An arginine projects from a helix of the target, a LysR family transcriptional regulator from the Terrabacteria group, with a patch of leucines beside it. The binder is a 125-residue nanobody, numbered sequentially along its chain. All structures and binding outcomes described here come from computation, not measurement.

Target sequence: MAPDLRAIPRRELVTLLAYAEAGSHKAAAHRLGISESACRQRISQLMRRVGSRNAAQAVWRLRQHLEAEPQLV

Starting nanobody: QVQLVESGGGSVQAGGSLRLSCAASGQTSSINVMGWFRQAPGKEREGVAALYTLLGITYYADSVKGRFTVSLDNAKNTVYLQMNSLKPEDTALYYCAAAAELDRRVLLPATYNYWGQGTQVTVSA

Predicted structure:
Amino acid sequence: MAPDLRAIPRRELVTLLAYAEAGSHKAAAHRLGISESACRQRISQLMRRVGSRNAAQAVWRLRQHLEAEPQLV
Amino acid sequence: QVQLVESGGGSVQAGGSLRLSCAASGQTSSINVMGWFRQAPGKEREGVAALYTLLGITYYADSVKGRFTVSLDNAKNTVYLQMNSLKPEDTALYYCAAAAELDRRVLLPATYNYWGQGTQVTVSA
Repeated sequence: MAPDLRAIPRRELVTLLAYAEAGSHKAAAHRLGISESACRQRISQLMRRVGSRNAAQAVWRLRQHLEAEPQLV
Repeated sequence: QVQLVESGGGSVQAGGSLRLSCAASGQTSSINVMGWFRQAPGKEREGVAALYTLLGITYYADSVKGRFTVSLDNAKNTVYLQMNSLKPEDTALYYCAAAAELDRRVLLPATYNYWGQGTQVTVSA
């Protein structure tokens, strides 16, 4: 079952990408101005929405979903 | 609220190039998708190109693939449409559009929440 992309909160997506760029929860949290625990929680919630076991897999699955041919209807 | 203002339209001979700009203002941090649409007289508005803002993934209608390029300058909140090898059939009013939600139907007008007023592109033979 494909995830409902419209249900993904933007804050979770931004946090995941900041983590992927910064390389740590601490650095991503600092960049975003949030606590490290909030950063971990947002990434964990996004991982559950896309059914991944880690952050790298979450990014990979999101890209695969978005790279698929656009739906026409 | 998000406001979109297109610019860069004009007249050009077939084979020429134009670059359209769409400046976004307001609550732009809420935008996940931006797209370009066009409407020629007597025809329905059709999707031309789209971009997912956070991941940078792009799509193109088959009729423009290889000739048009959509890009985003995050620092300026501006999306561009570079149009090369223009044909008379590219003549249309071009619209910029934005959506707050992620959606895979990025070439459908109904998916978009915000629209610019349009900029005219005319390509003469």

That arginine, the target's Arg10, meets the binder's CDR1 loop. CDR2 lies against the target's Leu13, Val14, Leu17 and Leu66, while CDR3 reaches its Leu5, Arg6 and the stretch from His65 to Val73. Every mutation is in the binder, and each mutant is compared with the parent sequence, the best design so far.

Problem: The backbone of Ser29 in CDR1 hydrogen-bonds to the target's Arg10. What does S29D do?

Solution: It is predicted to weaken binding. Aspartate keeps the backbone bond but forms no salt bridge, and the binder's Leu55 loses its packing against the target's Arg63. The new charge apparently earns nothing.

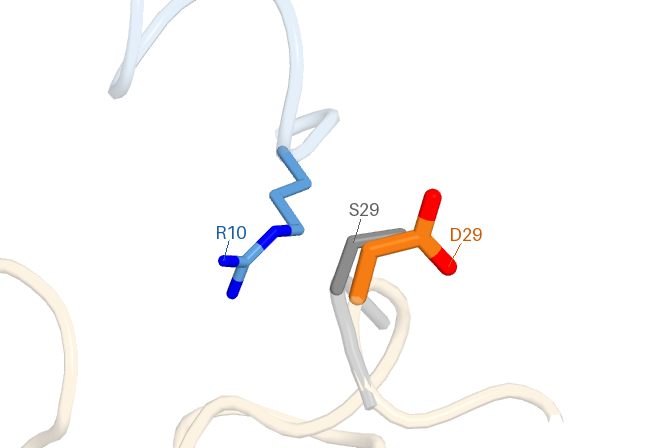
S29D is shown near the target's Arg10, with the old side chain gray, the new one orange and target residues blue. These views use one predicted model apiece and draw its polar contacts as dashes; some don't hold up in repeat predictions, and the text doesn't count them.

Problem: Asn32 in CDR1, like Ser29, hydrogen-bonds to the target's Arg10. How does S29D+N32F fare?

Solution: It comes out ahead in the prediction and becomes the parent sequence. Asp29 behaves as before, while Phe32 trades the hydrogen bond for packing against the target's Arg10 and Leu13. Since S29D alone falls behind, the ring probably supplies the gain, covering both leucine and the hydrocarbon stem of arginine.

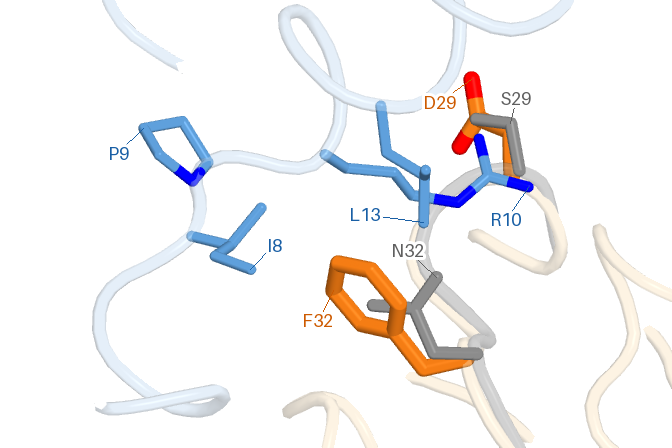
S29D+N32F is shown with the target's Ile8, Pro9, Arg10 and Leu13.

Problem: Leu55 in CDR2 now touches the target's Leu17 and Leu66, and Leu108 in CDR3 its Leu72 and Val73. What follows from L55F+L108N?

Solution: The pair is computed to be unfavorable. Phe55 reaches further, adding the target's Leu13, Leu62 and Arg63, but Asn108 only grazes Val73. Lost nonpolar contact at 108 or crowding at 55 could be responsible.

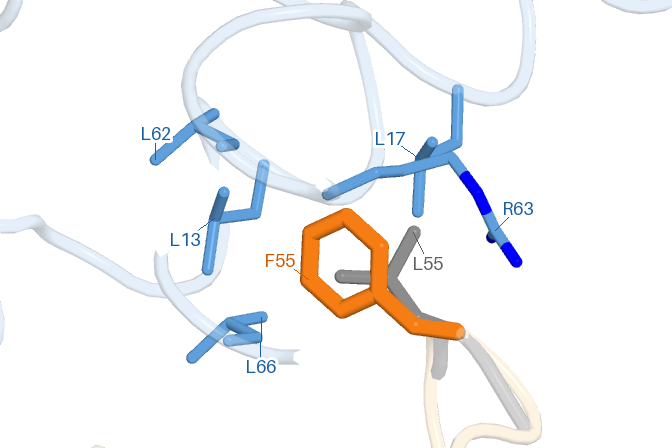
L55F is shown among the target's Leu13, Leu17, Leu62, Arg63 and Leu66.

Problem: Ile57 in CDR2 rests against the target's Arg63, Leu66 and Glu67. Leu102 in CDR3 touches the target's Leu5 and Leu66 and bonds backbone to backbone with its Arg6. What about I57N+L102Y?

Solution: This mutant falls far behind in the prediction, with no reliable placement on the target. Asparagine may be too polar for its patch, tyrosine too bulky for its own, or both.

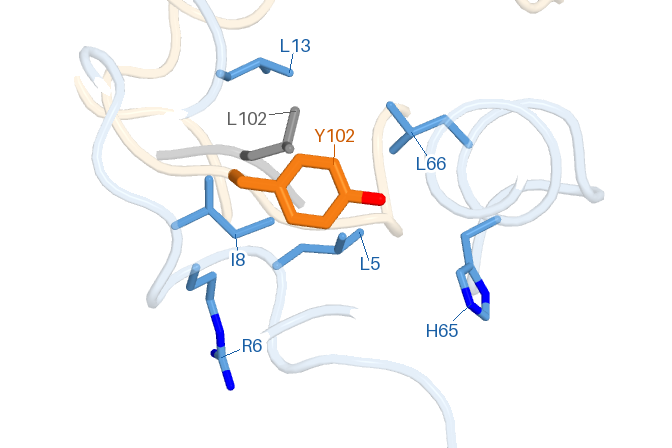
L102Y is overlaid on the parent's pose near the target's Leu5, Arg6, Ile8 and Leu66.

Problem: Ser30 in CDR1 grazes the target's Arg10. Tyr59 in CDR2 hydrogen-bonds to the target backbone from Leu66 to Ala68 and touches Pro70. Arg104 in CDR3 contacts the target's Leu5 and Gln71 and bonds to the backbone of His65, Glu69 and Gln71. How does S30W+Y59L+R104H compare?

Solution: The combination is predicted to weaken binding. Trp30 still only brushes Arg10, Leu59 touches just Gln71, and His104 lies against Glu69, keeping only the bond to Gln71. The lost hydrogen bonds are a plausible cause, though no single mutation can be blamed.

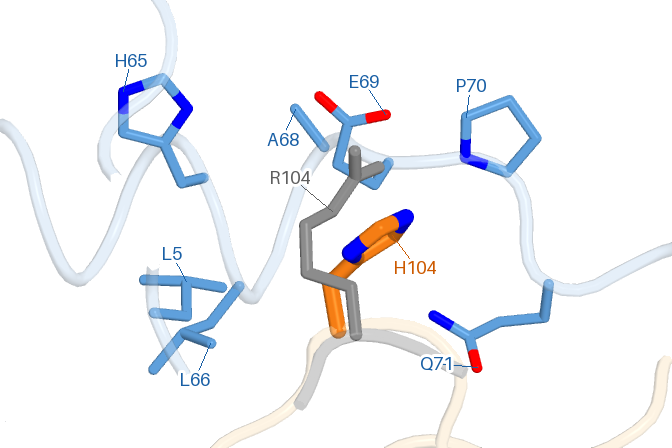
R104H is shown with the target's Leu5, His65, Glu69 and Gln71.

Problem: Leu108 lies against the target's Leu72 and Val73. What is the effect of L108I?

Solution: Predicted binding is about unchanged, and the parent sequence stays. Ile108 keeps Leu72 and lets go of Val73, suggesting some freedom in the shape of this nonpolar contact.

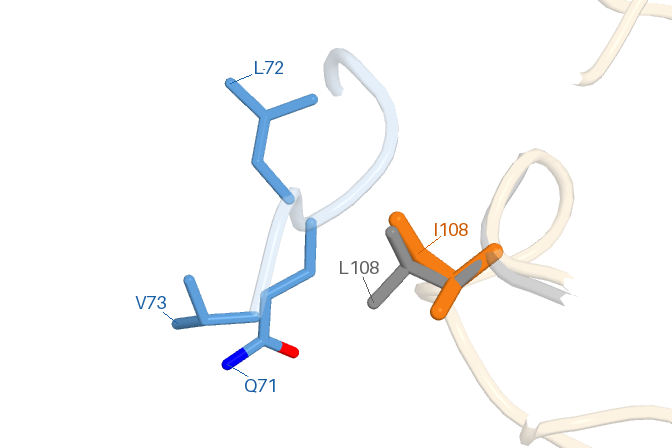
L108I is shown beside the target's Gln71, Leu72 and Val73.

Problem: Phe32 covers the target's Arg10 and Leu13, and Arg104 bonds to the target backbone at His65, Glu69 and Gln71. What happens with F32K+R104S?

Solution: It is computed to be highly unfavorable, and the complex cannot be modelled with confidence. Lysine would bring positive charge close to Arg10, and serine is probably too short to replace arginine's side-chain bonds. Either could account for the result.

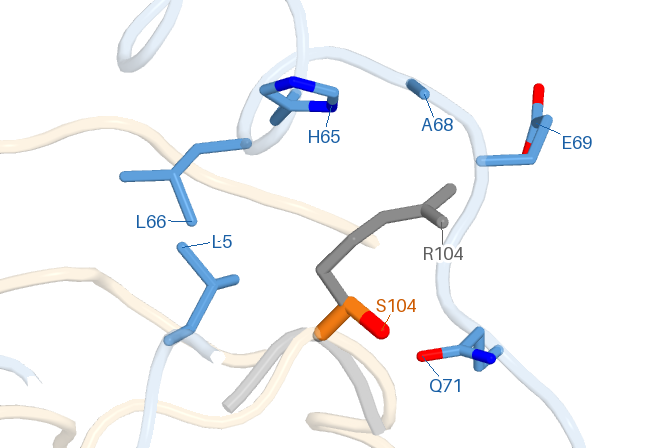
R104S is overlaid on the parent's pose near the target's Leu5, His65, Glu69 and Gln71.

Problem: Phe32 meets the target's Arg10 and Leu13, Leu55 its Leu17 and Leu66, and Asp103 in CDR3 its Arg6. Where does F32I+L55I+D103K land?

Solution: It comes out far behind in the prediction, without a dependable binding position. Lys103 might repel Arg6, and the isoleucines, which branch close to the backbone, might fit poorly. These effects cannot be separated.

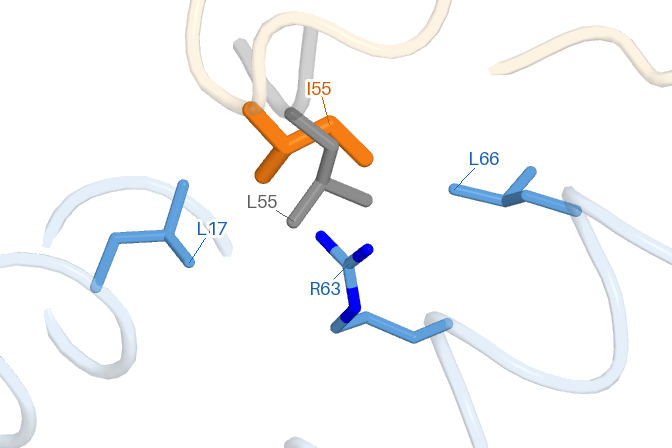
L55I is shown with the target's Leu17, Arg63 and Leu66.

Problem: Leu102 touches the target's Leu5 and Leu66 and shares a backbone bond with its Arg6. What does L102V do alone?

Solution: It is predicted to weaken binding greatly, leaving the binder's placement uncertain. Valine is also nonpolar, so shape probably matters here: a shorter side chain may fail to span the target's leucines.

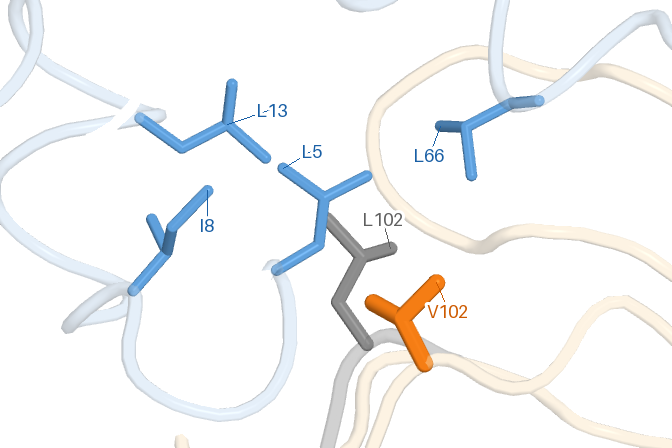
L102V is shown among the target's Leu5, Ile8, Leu13 and Leu66.

Problem: Leu54 in CDR2 nestles against the target's Arg10, Leu13 and Val14. How does L54P fare?

Solution: The mutation is computed to be strongly unfavorable. Pro54 touches Leu13 and Leu17 instead. The binder's Thr53 gains a hydrogen bond to Arg10, while its Tyr59 loses the one to Ala68. Proline probably fills the space poorly and may reshape the loop.

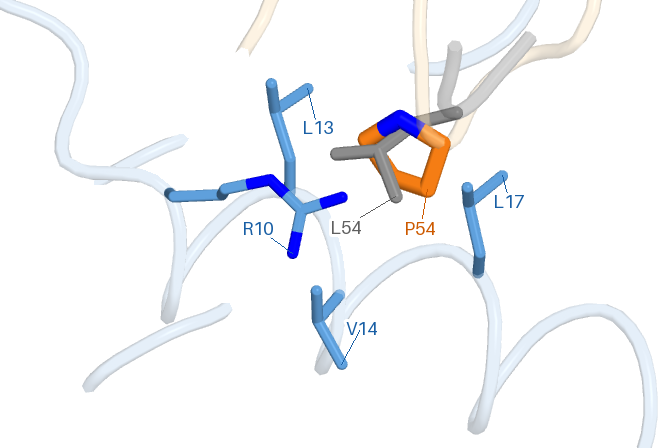
L54P is shown with the target's Arg10, Leu13, Val14 and Leu17.

Problem: With Leu54 again facing the target's Arg10, Leu13 and Val14, what does L54F do?

Solution: This mutant lands far behind in the prediction, and no trustworthy arrangement emerges. Together with proline, the result suggests a space suited to leucine's size and shape.

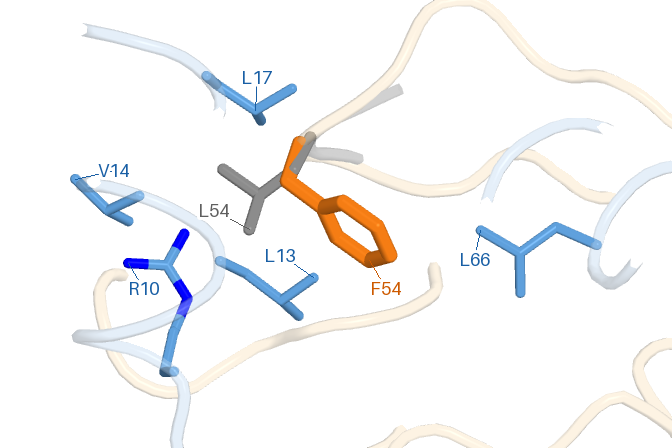
L54F is shown with the target's Arg10, Leu13, Val14, Leu17 and Leu66.

Problem: Ser30 makes only glancing contact with the target's Arg10. What follows from S30T?

Solution: It is predicted to strengthen binding and is carried into the parent sequence. Thr30 remains just as marginal, although the binder's Arg104 gains packing against the target's His65. The contacts offer no clear explanation.

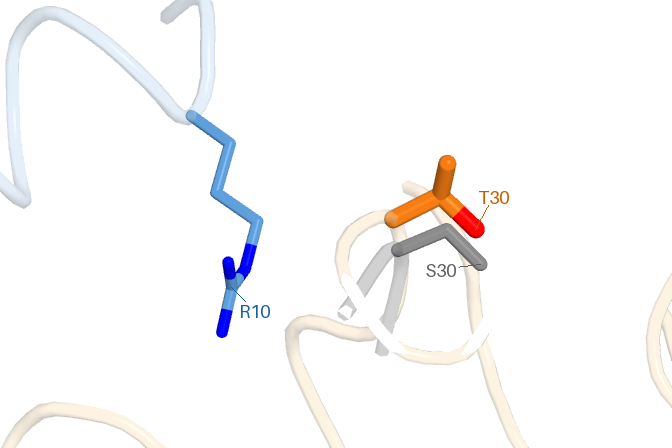
S30T is shown beside the target's Arg10.

Problem: Val33 in CDR1 has no lasting target contact, Tyr59 bonds to the target backbone from Leu66 to Ala68, and Glu101 in CDR3 lies against the target's Arg6. How does V33I+Y59W+E101V compare?

Solution: It comes out ahead in the prediction, and all three mutations join the parent sequence. Ile33 still has no steady partner. Trp59 keeps only the bond to Leu66 but spreads over the target from Glu67 to Pro70. Val101 merely brushes Arg6, which now forms a salt bridge with the binder's Asp103. That bridge or the broader ring may help, but no mutation earns the credit alone.

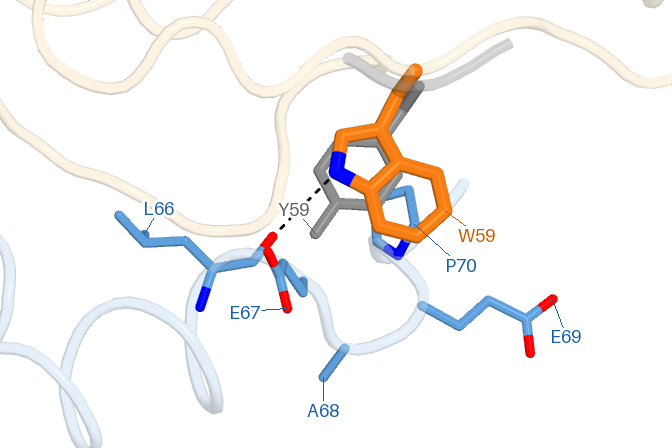
Y59W is shown along the target's Leu66, Glu67, Ala68, Glu69 and Pro70.

Problem: Thr111 in CDR3 makes no consistent contact with the target. What is the effect of T111V?

Solution: The change is computed to be roughly neutral and is not kept. Val111 also has no regular partner, which probably explains the indifference.

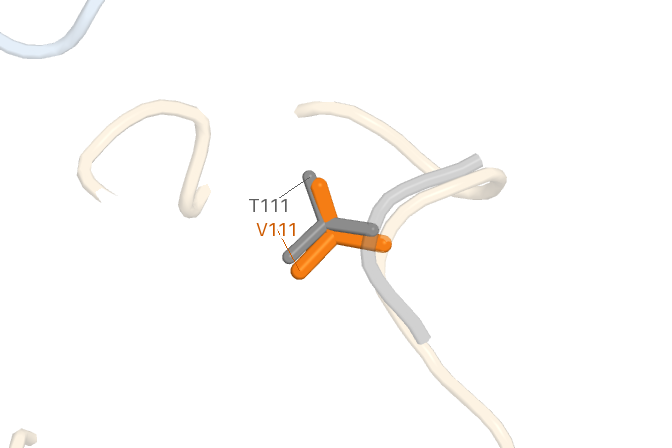
T111V is shown with no target residue close enough to draw.

Problem: Trp59 bonds to the backbone of the target's Leu66 and covers Glu67 to Pro70. What happens with W59T?

Solution: It comes out about level in the prediction, so tryptophan stays. Thr59 touches only the target's Pro70, and the binder's Val106 loses contact with that proline. The contacts do not explain the tie, which suggests the large ring is dispensable.

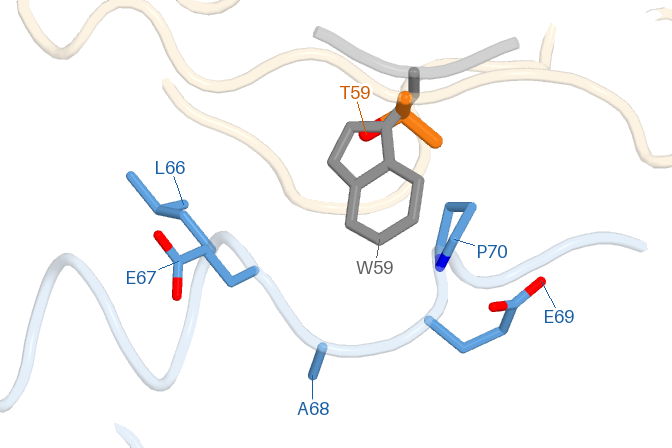
W59T is shown along the target's Leu66, Glu67, Ala68, Glu69 and Pro70.

Problem: Leu102 contacts the target's Leu5, Arg6 and Leu66, and Asp103 forms a salt bridge with its Arg6. How does L102F+D103S fare?

Solution: The pair is predicted to weaken binding sharply, and its docking is unresolved. Serine cannot form the salt bridge, and phenylalanine may not fit leucine's place. Either or both could matter.

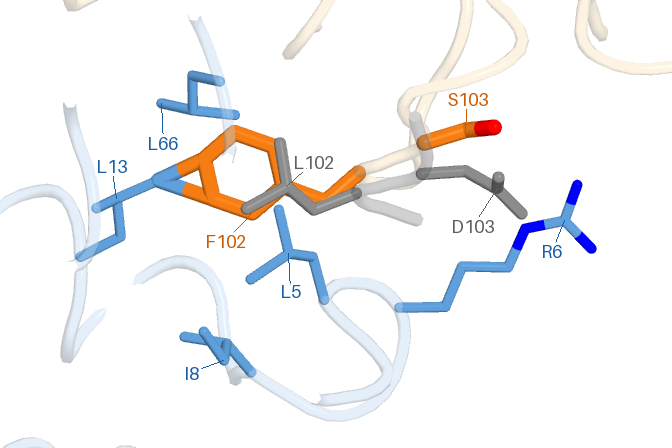
L102F+D103S is shown with the target's Leu5, Arg6, Ile8, Leu13 and Leu66.

Problem: Arg104 touches the target's Leu5 and hydrogen-bonds to the backbone of its His65 and Glu69. What does R104L do?

Solution: It is computed to be very unfavorable, with no convincing model of the complex. Leucine's side chain cannot donate hydrogen bonds. Given the mutants carrying histidine and serine here, both arginine's reach and its polar tip seem important.

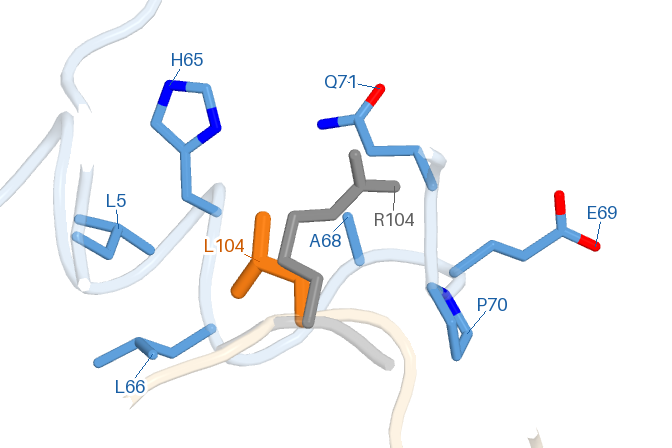
R104L is shown with the target's Leu5, His65, Glu69 and Gln71.

The best design overall is S29D+S30T+N32F+V33I+Y59W+E101V. It is predicted to bind far better than the starting nanobody, and its interface is modelled with confidence.

Final nanobody: QVQLVESGGGSVQAGGSLRLSCAASGQTDTIFIMGWFRQAPGKEREGVAALYTLLGITWYADSVKGRFTVSLDNAKNTVYLQMNSLKPEDTALYYCAAAAVLDRRVLLPATYNYWGQGTQVTVSA

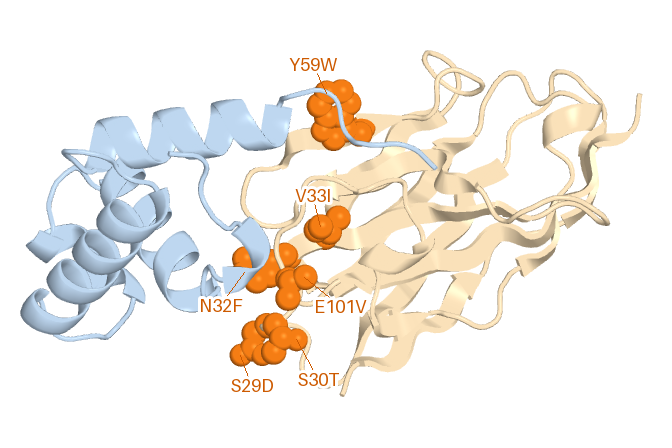
The final complex shows the target in pale blue and the binder in pale orange, with side chains that differ from the start as orange spheres.

The predictions favor a binder that fits this target's nonpolar patches closely and hydrogen-bonds to its exposed backbone. The clearest needs are Leu54 against the target's Arg10, Leu13 and Val14, Leu102 against its Leu5 and Leu66, and Arg104 reaching the backbone of its His65 and Glu69. Phenylalanine at binder position 32, over the target's Arg10, is also favored, as is threonine at 30 for unclear reasons.

Evidence from combined mutations more tentatively supports keeping the binder's Leu55 and Ile57 near the target's Leu66, and its Asp103 opposite the target's Arg6. Binder positions 59, 108 and 111 each tolerate at least one alternative. The predictions argue against resizing the leucines at 54 and 102, replacing Arg104 with a shorter or nonpolar side chain, and, less certainly, placing lysine near the target's arginines.